The target is a bacterial transcription regulator, a PadR N-terminal domain-containing protein.

Target sequence: MSANEQMQNFITELRRGSLTLAVLGCLKQPHYGYALLQTMQEKQIDVEANTLYPLLRRLENQGLLVSDWDTSESRPRKYYTVNEKGEMVYRELMTEWKKLQSNIESICGEDKCNG

Starting minibinder: SREELERRMAEAVDEIYYARKAGDLERAKRLAAEAYRLAEMAGEVDPELERVFRRLMAVRPGDPEWKQAVKDFIDVFAPIYDKVMAEEERRRAQ

A model of the two together, with the target as the first chain:
Amino acid sequence: MSANEQMQNFITELRRGSLTLAVLGCLKQPHYGYALLQTMQEKQIDVEANTLYPLLRRLENQGLLVSDWDTSESRPRKYYTVNEKGEMVYRELMTEWKKLQSNIESICGEDKCNG
Amino acid sequence: SREELERRMAEAVDEIYYARKAGDLERAKRLAAEAYRLAEMAGEVDPELERVFRRLMAVRPGDPEWKQAVKDFIDVFAPIYDKVMAEEERRRAQ
């Protein structure tokens, strides 16, 4: 019973380390905050609002996102999107992510782990 | 009720947005004080909300940073605001 909870904690820890990359990737298209939360959950990235919104604010303060209020409808709605600097950071993070994947796989190759 | 407090907070945030757009700092401050009191009643005040509230209340007329202070205040409410807006949209679609 608690073994499944421990496994979920490790999975959460792993996913938290990549959350910035995932958020920047999603925000290559504009999103309202709640829609972004739903999009990430649909992609099986289990994140809560109390984690996502502080991250959005930090990324905007770091100059990687812009946010604004859309008043084209009857009530204002806040949306977020990556800017040019954020796009560059996304691309570099994606490159590092691919290298990390390769490096981790090389630590214990399929043949060595089977031995 | 909790849902009523959240709805009232969202309404206040909406009005703060328009006060900021209109350049009306004093109206934005009054509405922010109302939103802050509603958050206290709902048990939603954390250190970040308290910090942005105190900063906004300290801003004087003519301070070039006042619109940013208002923006920082309403942005803390984004989760509640977005939730209320999504629920209203769902009810209207029925």
């Amino acid at each position: 019973m608690s073994a499944n909870e421990q496994m979920q904690n490790f999975i959460t820890e792993l996913r938290r380390g990549s959350l910035t990359l995932a958020v920047l990737g999603c925000l290559k298209q504009p999103h309202y905050g709640y829609a972004l939360l739903q999009t990430m959950q649909e992609k099986q990235i289990d994140v809560e609002a109390n984690t996502l919104y502080p991250l959005l604010r930090r990324l905007e303060n770091q100059g990687l996102l812009v946010s604004d209020w859309d008043t084209s409808e009857s009530r204002p709605r806040k949306y977020y999107t990556v800017n040019e600097k954020g796009e560059m950071v996304y691309r570099e993070l994606m490159t590092e992510w691919k290298k990390l994947q390769s490096n981790i796989e090389s630590i214990c190759g399929e043949d060595k782990c089977n031995g | 009720s909790r849902e009523e407090l959240e709805r009232r907070m969202a309404e206040a945030v909406d009005e703060i947005y328009y006060a900021r757009k209109a350049g009306d700092l004093e109206r934005a401050k009054r509405l922010a004080a109302e939103a802050y009191r509603l958050a206290e009643m709902a048990g939603e005040v954390d250190p970040e909300l308290e910090r942005v509230f105190r900063r906004l209340m300290a801003v004087r007329p003519g301070d070039p940073e006042w619109k940013q202070a208002v923006k920082d205040f309403i942005d803390v409410f984004a989760p509640i605001y977005d939730k209320v807006m999504a629920e209203e949209e769902r009810r209207r679609a029925q």

All structures and effects described here come from comparing computed models, and none is measured.

## Mutant 1: Y18R + A78L

In the starting design, our first baseline, Y18 on helix 1 rests against the target's P76, and A78 on helix 4 against its Y53. With both replaced, predicted binding is essentially unchanged, and neither replacement is kept. L78 reaches further, to the target's W69 and K78, while R18 only grazes its T71. A gain may be offsetting a loss, or both replacements may be neutral.

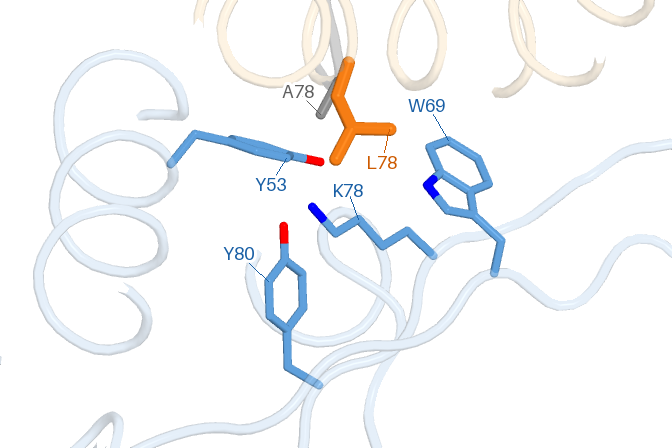
A78L with target Y53, W69, K78 and Y80; the old side chain is gray, the new one orange and the target's residues blue. Only one of the repeated predictions is pictured each time, with dashes for its possible hydrogen bonds; the text counts only contacts that most of the models share.

## Mutant 2: D14T

D14, on helix 1, forms a salt bridge with the target's R75 and lies against its P76. The threonine mutant is a better predicted binder and becomes the baseline. T14 still touches P76 and hydrogen-bonds to R75, which also gains a backbone hydrogen bond with the binder's A10. A charge appears unnecessary here, and a neutral side chain may let the arginine settle more comfortably.

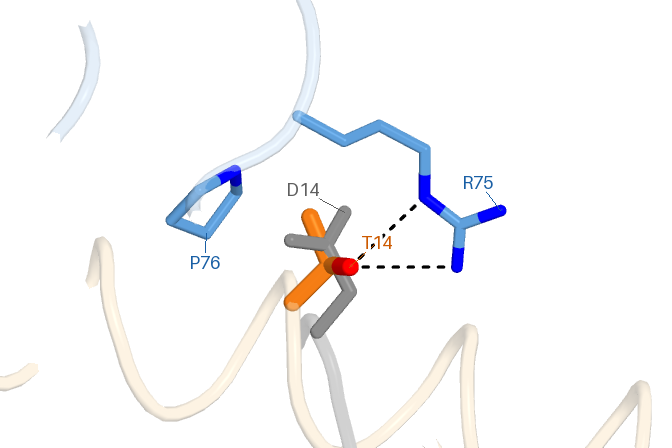
D14T beside target R75 and P76.

## Mutant 3: Y18I

The ring of Y18 now lies against the target's T71 and P76. Isoleucine leaves predicted binding about the same, so tyrosine stays. I18 makes no lasting contact with the target, while the binder's Y17 gains a hydrogen bond to target D68 and T14 loses its bond to target R75. The ring seems dispensable, perhaps because its neighbors adjust.

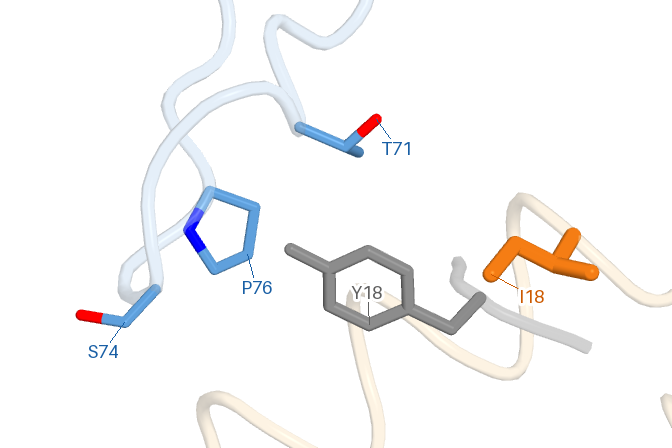
Y18I with target T71, S74 and P76.

## Mutant 4: D75N

On helix 4, D75 forms a salt bridge with target K78 and a hydrogen bond with target W69, but sits near the target's negatively charged E60. Predicted binding is reduced with asparagine, and D75 is retained. N75 makes only a hydrogen bond to K78. The ion pair is probably worth more than any relief from repulsion by E60.

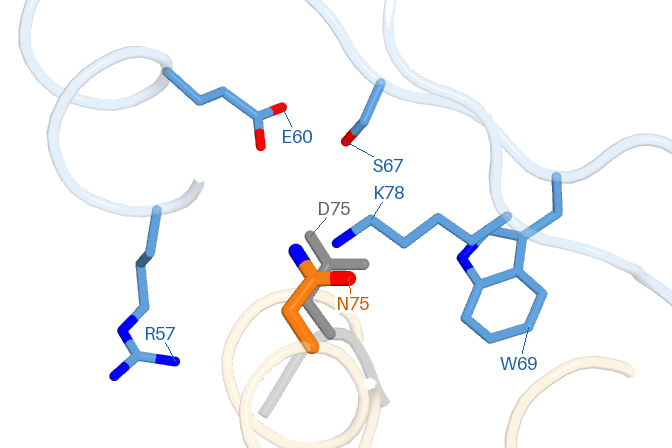
D75N among target R57, E60, W69 and K78.

## Mutant 5: K83L + E89F

Further along helix 4, K83 brushes the target's Y34, and E89 pairs with its R77. This mutant is a poorer predicted binder and is set aside. L83 has no stable partner on the target, and F89 lies against R77 without balancing its charge. The lost salt bridge is a plausible cause, though the two replacements are not tested separately.

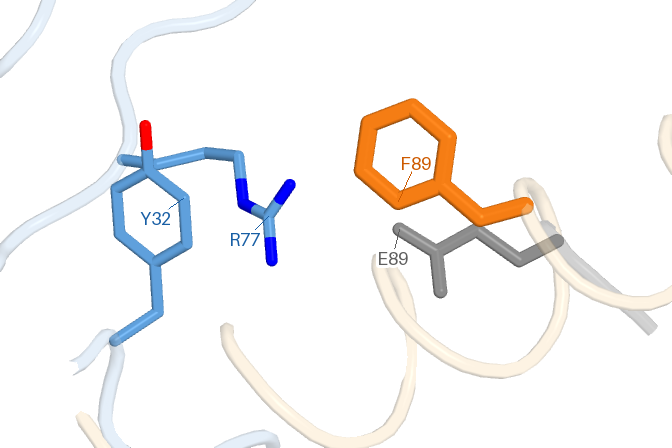
E89F beside target Y32 and R77.

## Mutant 6: M85L

M85, also on helix 4, nestles against the target's R75 and R77. Leucine improves predicted binding and is carried forward. It touches the same arginines, so the contacts offer little explanation. Being less flexible than methionine, leucine may give up less freedom on meeting their aliphatic stems.

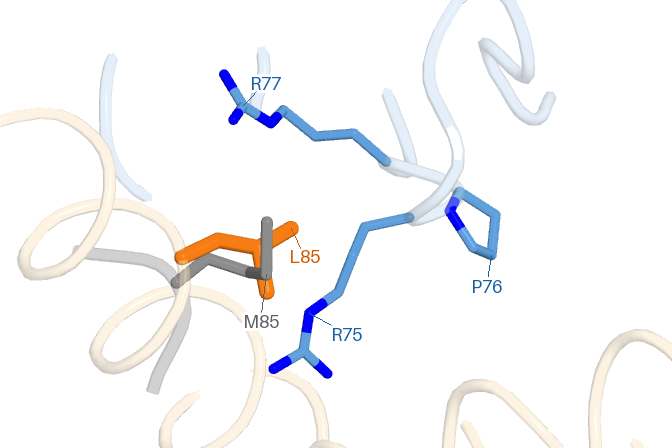
M85L with target R75, P76 and R77.

## Mutant 7: G62S + A78L

G62 lies in a binder loop with no regular target contact, and A78 touches the target's Y53. Together the replacements give a better predicted binder, which becomes the baseline. S62 stays off the interface, while L78 fits among the target's Y53, W69, K78 and Y80. Filling this largely aromatic patch is an appealing explanation, but A78L brings no net gain when paired with Y18R, and the loop replacement could contribute.

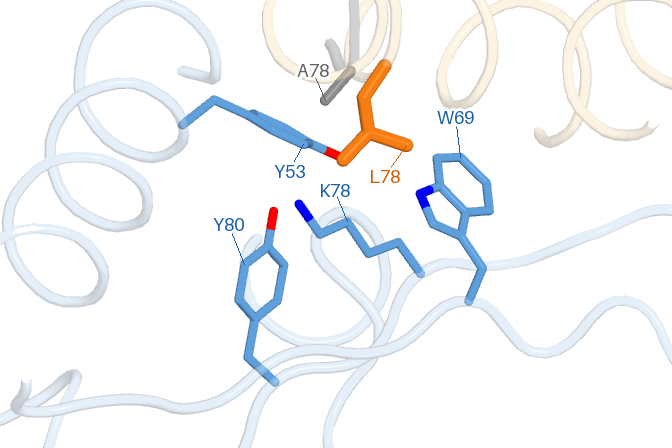
A78L among target Y53, W69, K78 and Y80.

## Mutant 8: Y17W

From helix 1, Y17 leans on the target's W69 and T71. Predicted binding is sharply reduced with tryptophan, so the baseline stands. W17 holds on to W69 but loses T71. Contacts also disappear between binder V13 and target P76, and between binder D82 and target Y34, suggesting that the larger ring disturbs the seating of both helices.

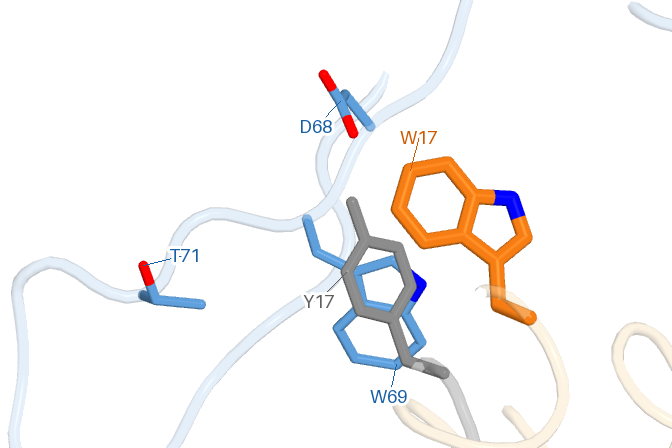
Y17W beside target D68, W69 and T71.

## Mutant 9: L85I

L85 lies against the target's R75 and R77. Its isomer isoleucine makes a poorer predicted binder and is not adopted. I85 still meets both arginines, although the binder's A10 loses touch with R75. Branching at the beta carbon may fit awkwardly here, but the contacts alone do not settle it.

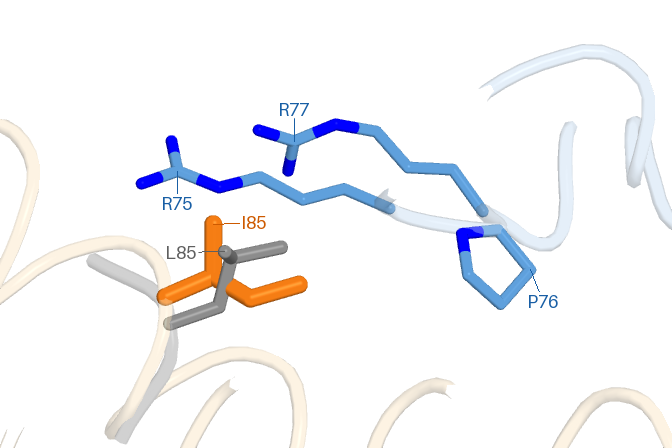
L85I with target R75, P76 and R77.

## Mutant 10: L85E

The same leucine, against target R75 and R77, now gives way to an acid. Predicted binding is greatly reduced, and leucine stays. E85 does form salt bridges with both arginines, but R75 loses its contacts with the binder's E6 and A10. Stripping water from a carboxylate, with the binder's acidic E88 and E89 close by, may cost more than the new pairs repay.

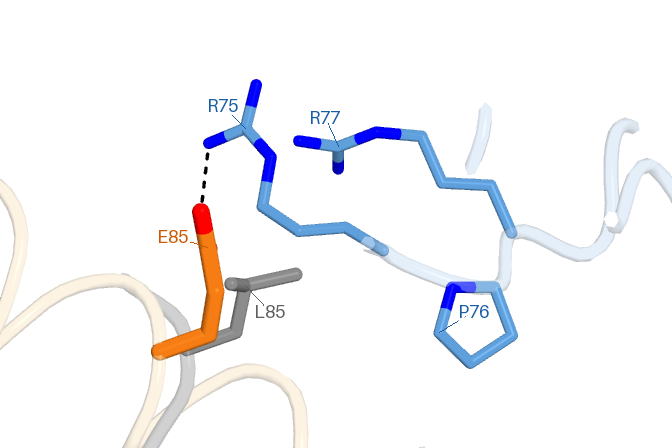
L85E beside target R75, P76 and R77.

## Mutant 11: D75S

In this baseline, D75 contacts the target's R57 and pairs with its K78, still close to its E60. Serine gives a far poorer predicted binder and is dropped. The binder can no longer be placed reliably on the target, so there are no new contacts to interpret. Like asparagine, serine lacks the charge, and its shorter reach may compound the loss.

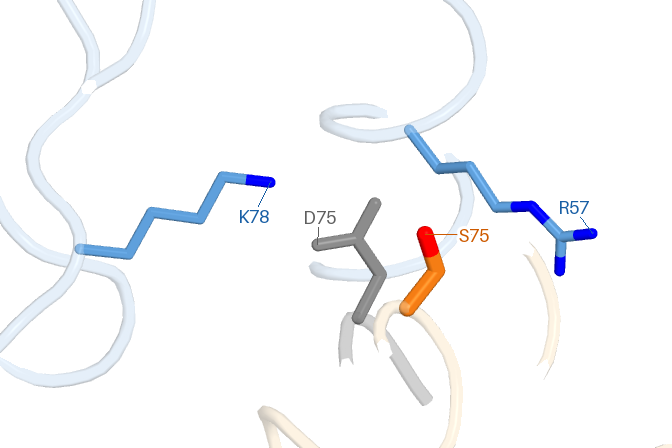
D75S with target R57 and K78.

## Mutant 12: L85P

Proline takes the place of L85, the helix 4 residue resting on target R75 and R77. Predicted binding is about level with the baseline, which keeps its leucine. P85 only skims R75, while the binder's Y17 and Y18 pick up target P76 and its Y81 gains a backbone hydrogen bond with R75. Proline usually disrupts a helix, but this near the end of the chain a rearrangement may compensate. Losing contact at position 85 seems to cost less than presenting an ill-suited side chain.

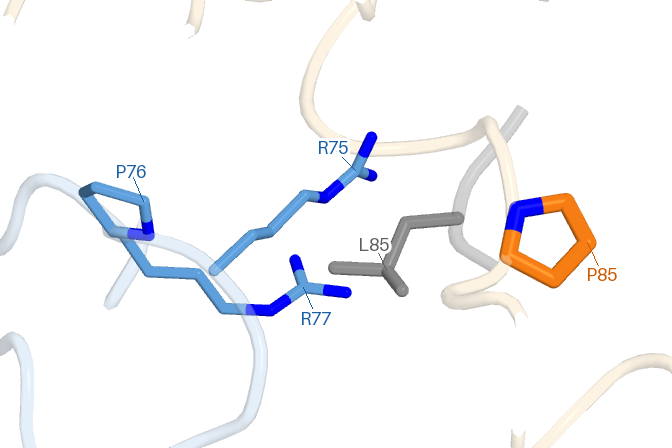
L85P with target R75, P76 and R77.

## Mutant 13: F77M

F77 belongs to helix 4 but has no persistent contact with the target. With methionine, predicted binding is improved, and the replacement joins the baseline. M77 does not engage the target either, so the effect is presumably indirect, perhaps through the binder's internal packing. Its Y17 and Y18 now meet target P76, and target R75 exchanges the binder's E6 and A10 for a salt bridge with its E88.

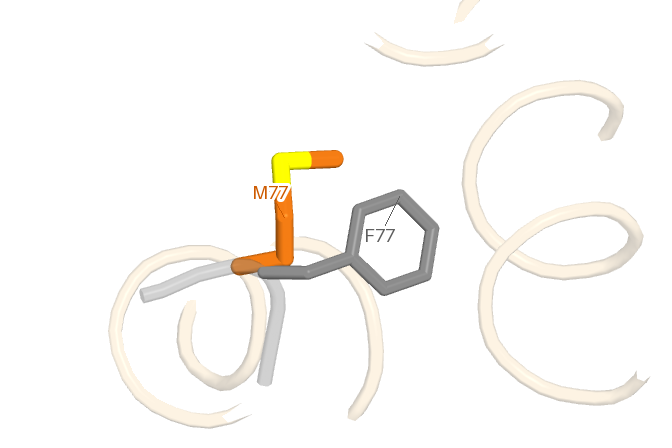
F77M, with no target residue near enough to be drawn.

## Mutant 14: D75A + D82V

D75 touches target R57 and pairs with target K78. Two turns along, D82 sits against the target's Y34 and Y53, hydrogen-bonding to the latter. Replacing both reduces predicted binding severely, and the aspartates are retained. No dependable arrangement of the complex emerges. Neither new side chain can make the polar bonds of the old one, which probably matters, though this mutant alone cannot apportion the loss.

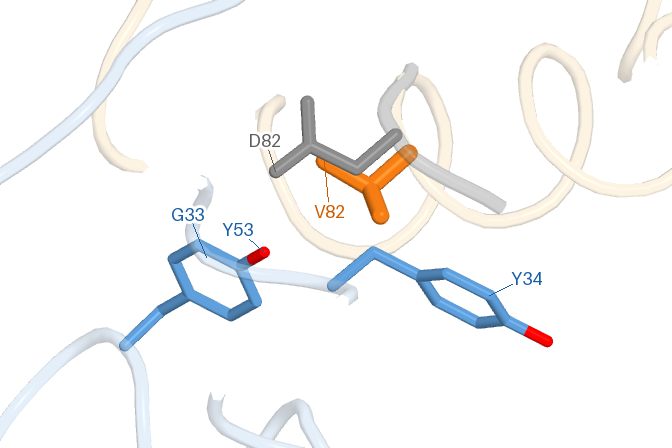
D82V with target G33, Y34 and Y53.

## Mutant 15: Y81F + E88R

On helix 4, Y81 lies against the target's P76 and hydrogen-bonds to its backbone, while E88 pairs with target R75. The result is a poorer predicted binder, so neither replacement is kept. F81 still touches P76 but has no hydroxyl for the bond, and R88 brings a positive charge next to R75. Either change, or both, could be responsible.

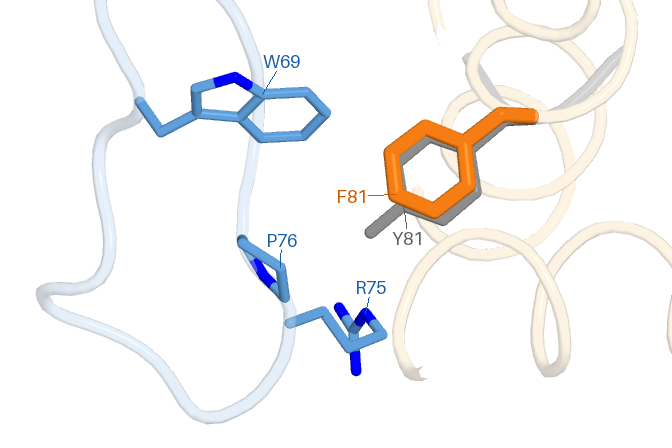
Y81F beside target W69, R75 and P76.

## Mutant 16: D82V

Here only D82 is replaced, the residue that touches target Y34 and hydrogen-bonds to target Y53. Predicted binding is reduced, and aspartate stays. V82 still rests on Y53 but loses the hydrogen bond and the Y34 contact, which suggests that these tyrosines prefer a polar partner here. The drop is smaller than for D75A + D82V on the same baseline, so D75A appears to add a cost of its own.

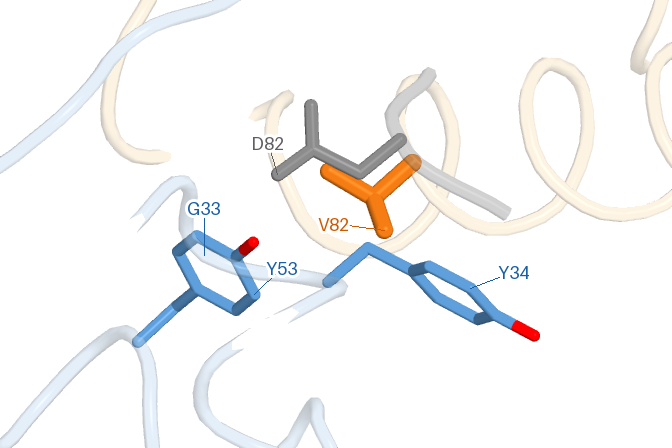
D82V beside target G33, Y34 and Y53.

## What the predictions favor

The best design is mutant 13, which carries D14T + G62S + F77M + A78L + M85L and is a far better predicted binder than the start.

Final sequence: SREELERRMAEAVTEIYYARKAGDLERAKRLAAEAYRLAEMAGEVDPELERVFRRLMAVRPSDPEWKQAVKDFIDVMLPIYDKVLAEEERRRAQ

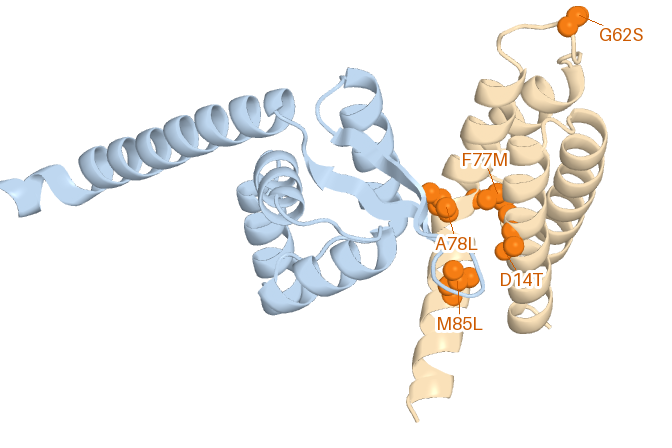
The final complex, with the target pale blue, the binder pale orange and the side chains that differ from the start as orange spheres.

Helix 4 carries most of the modelled interface. The predictions favor aspartate at binder position 75, facing target K78, and at 82, facing target Y34 and Y53. Leucine at 85 suits the target's R75 and R77, although proline is tolerated. On helix 1, they favor tyrosine at 17, against target W69 and T71, and threonine over aspartate at 14, while position 18 is more forgiving. Away from the interface, methionine is preferred to phenylalanine at 77.

Paired replacements give more tentative support to leucine at binder position 78, against target Y53, together with serine at 62. They likewise argue for keeping the binder's Y81 hydroxyl at the backbone of target P76, and its E88 and E89 opposite target R75 and R77.

The replacements to avoid are those that neutralize binder position 75, enlarge 17 to tryptophan, put valine at 82, or put isoleucine or glutamate at 85. This face of the target is rich in positive charge, yet the predictions reward an acid only at particular positions.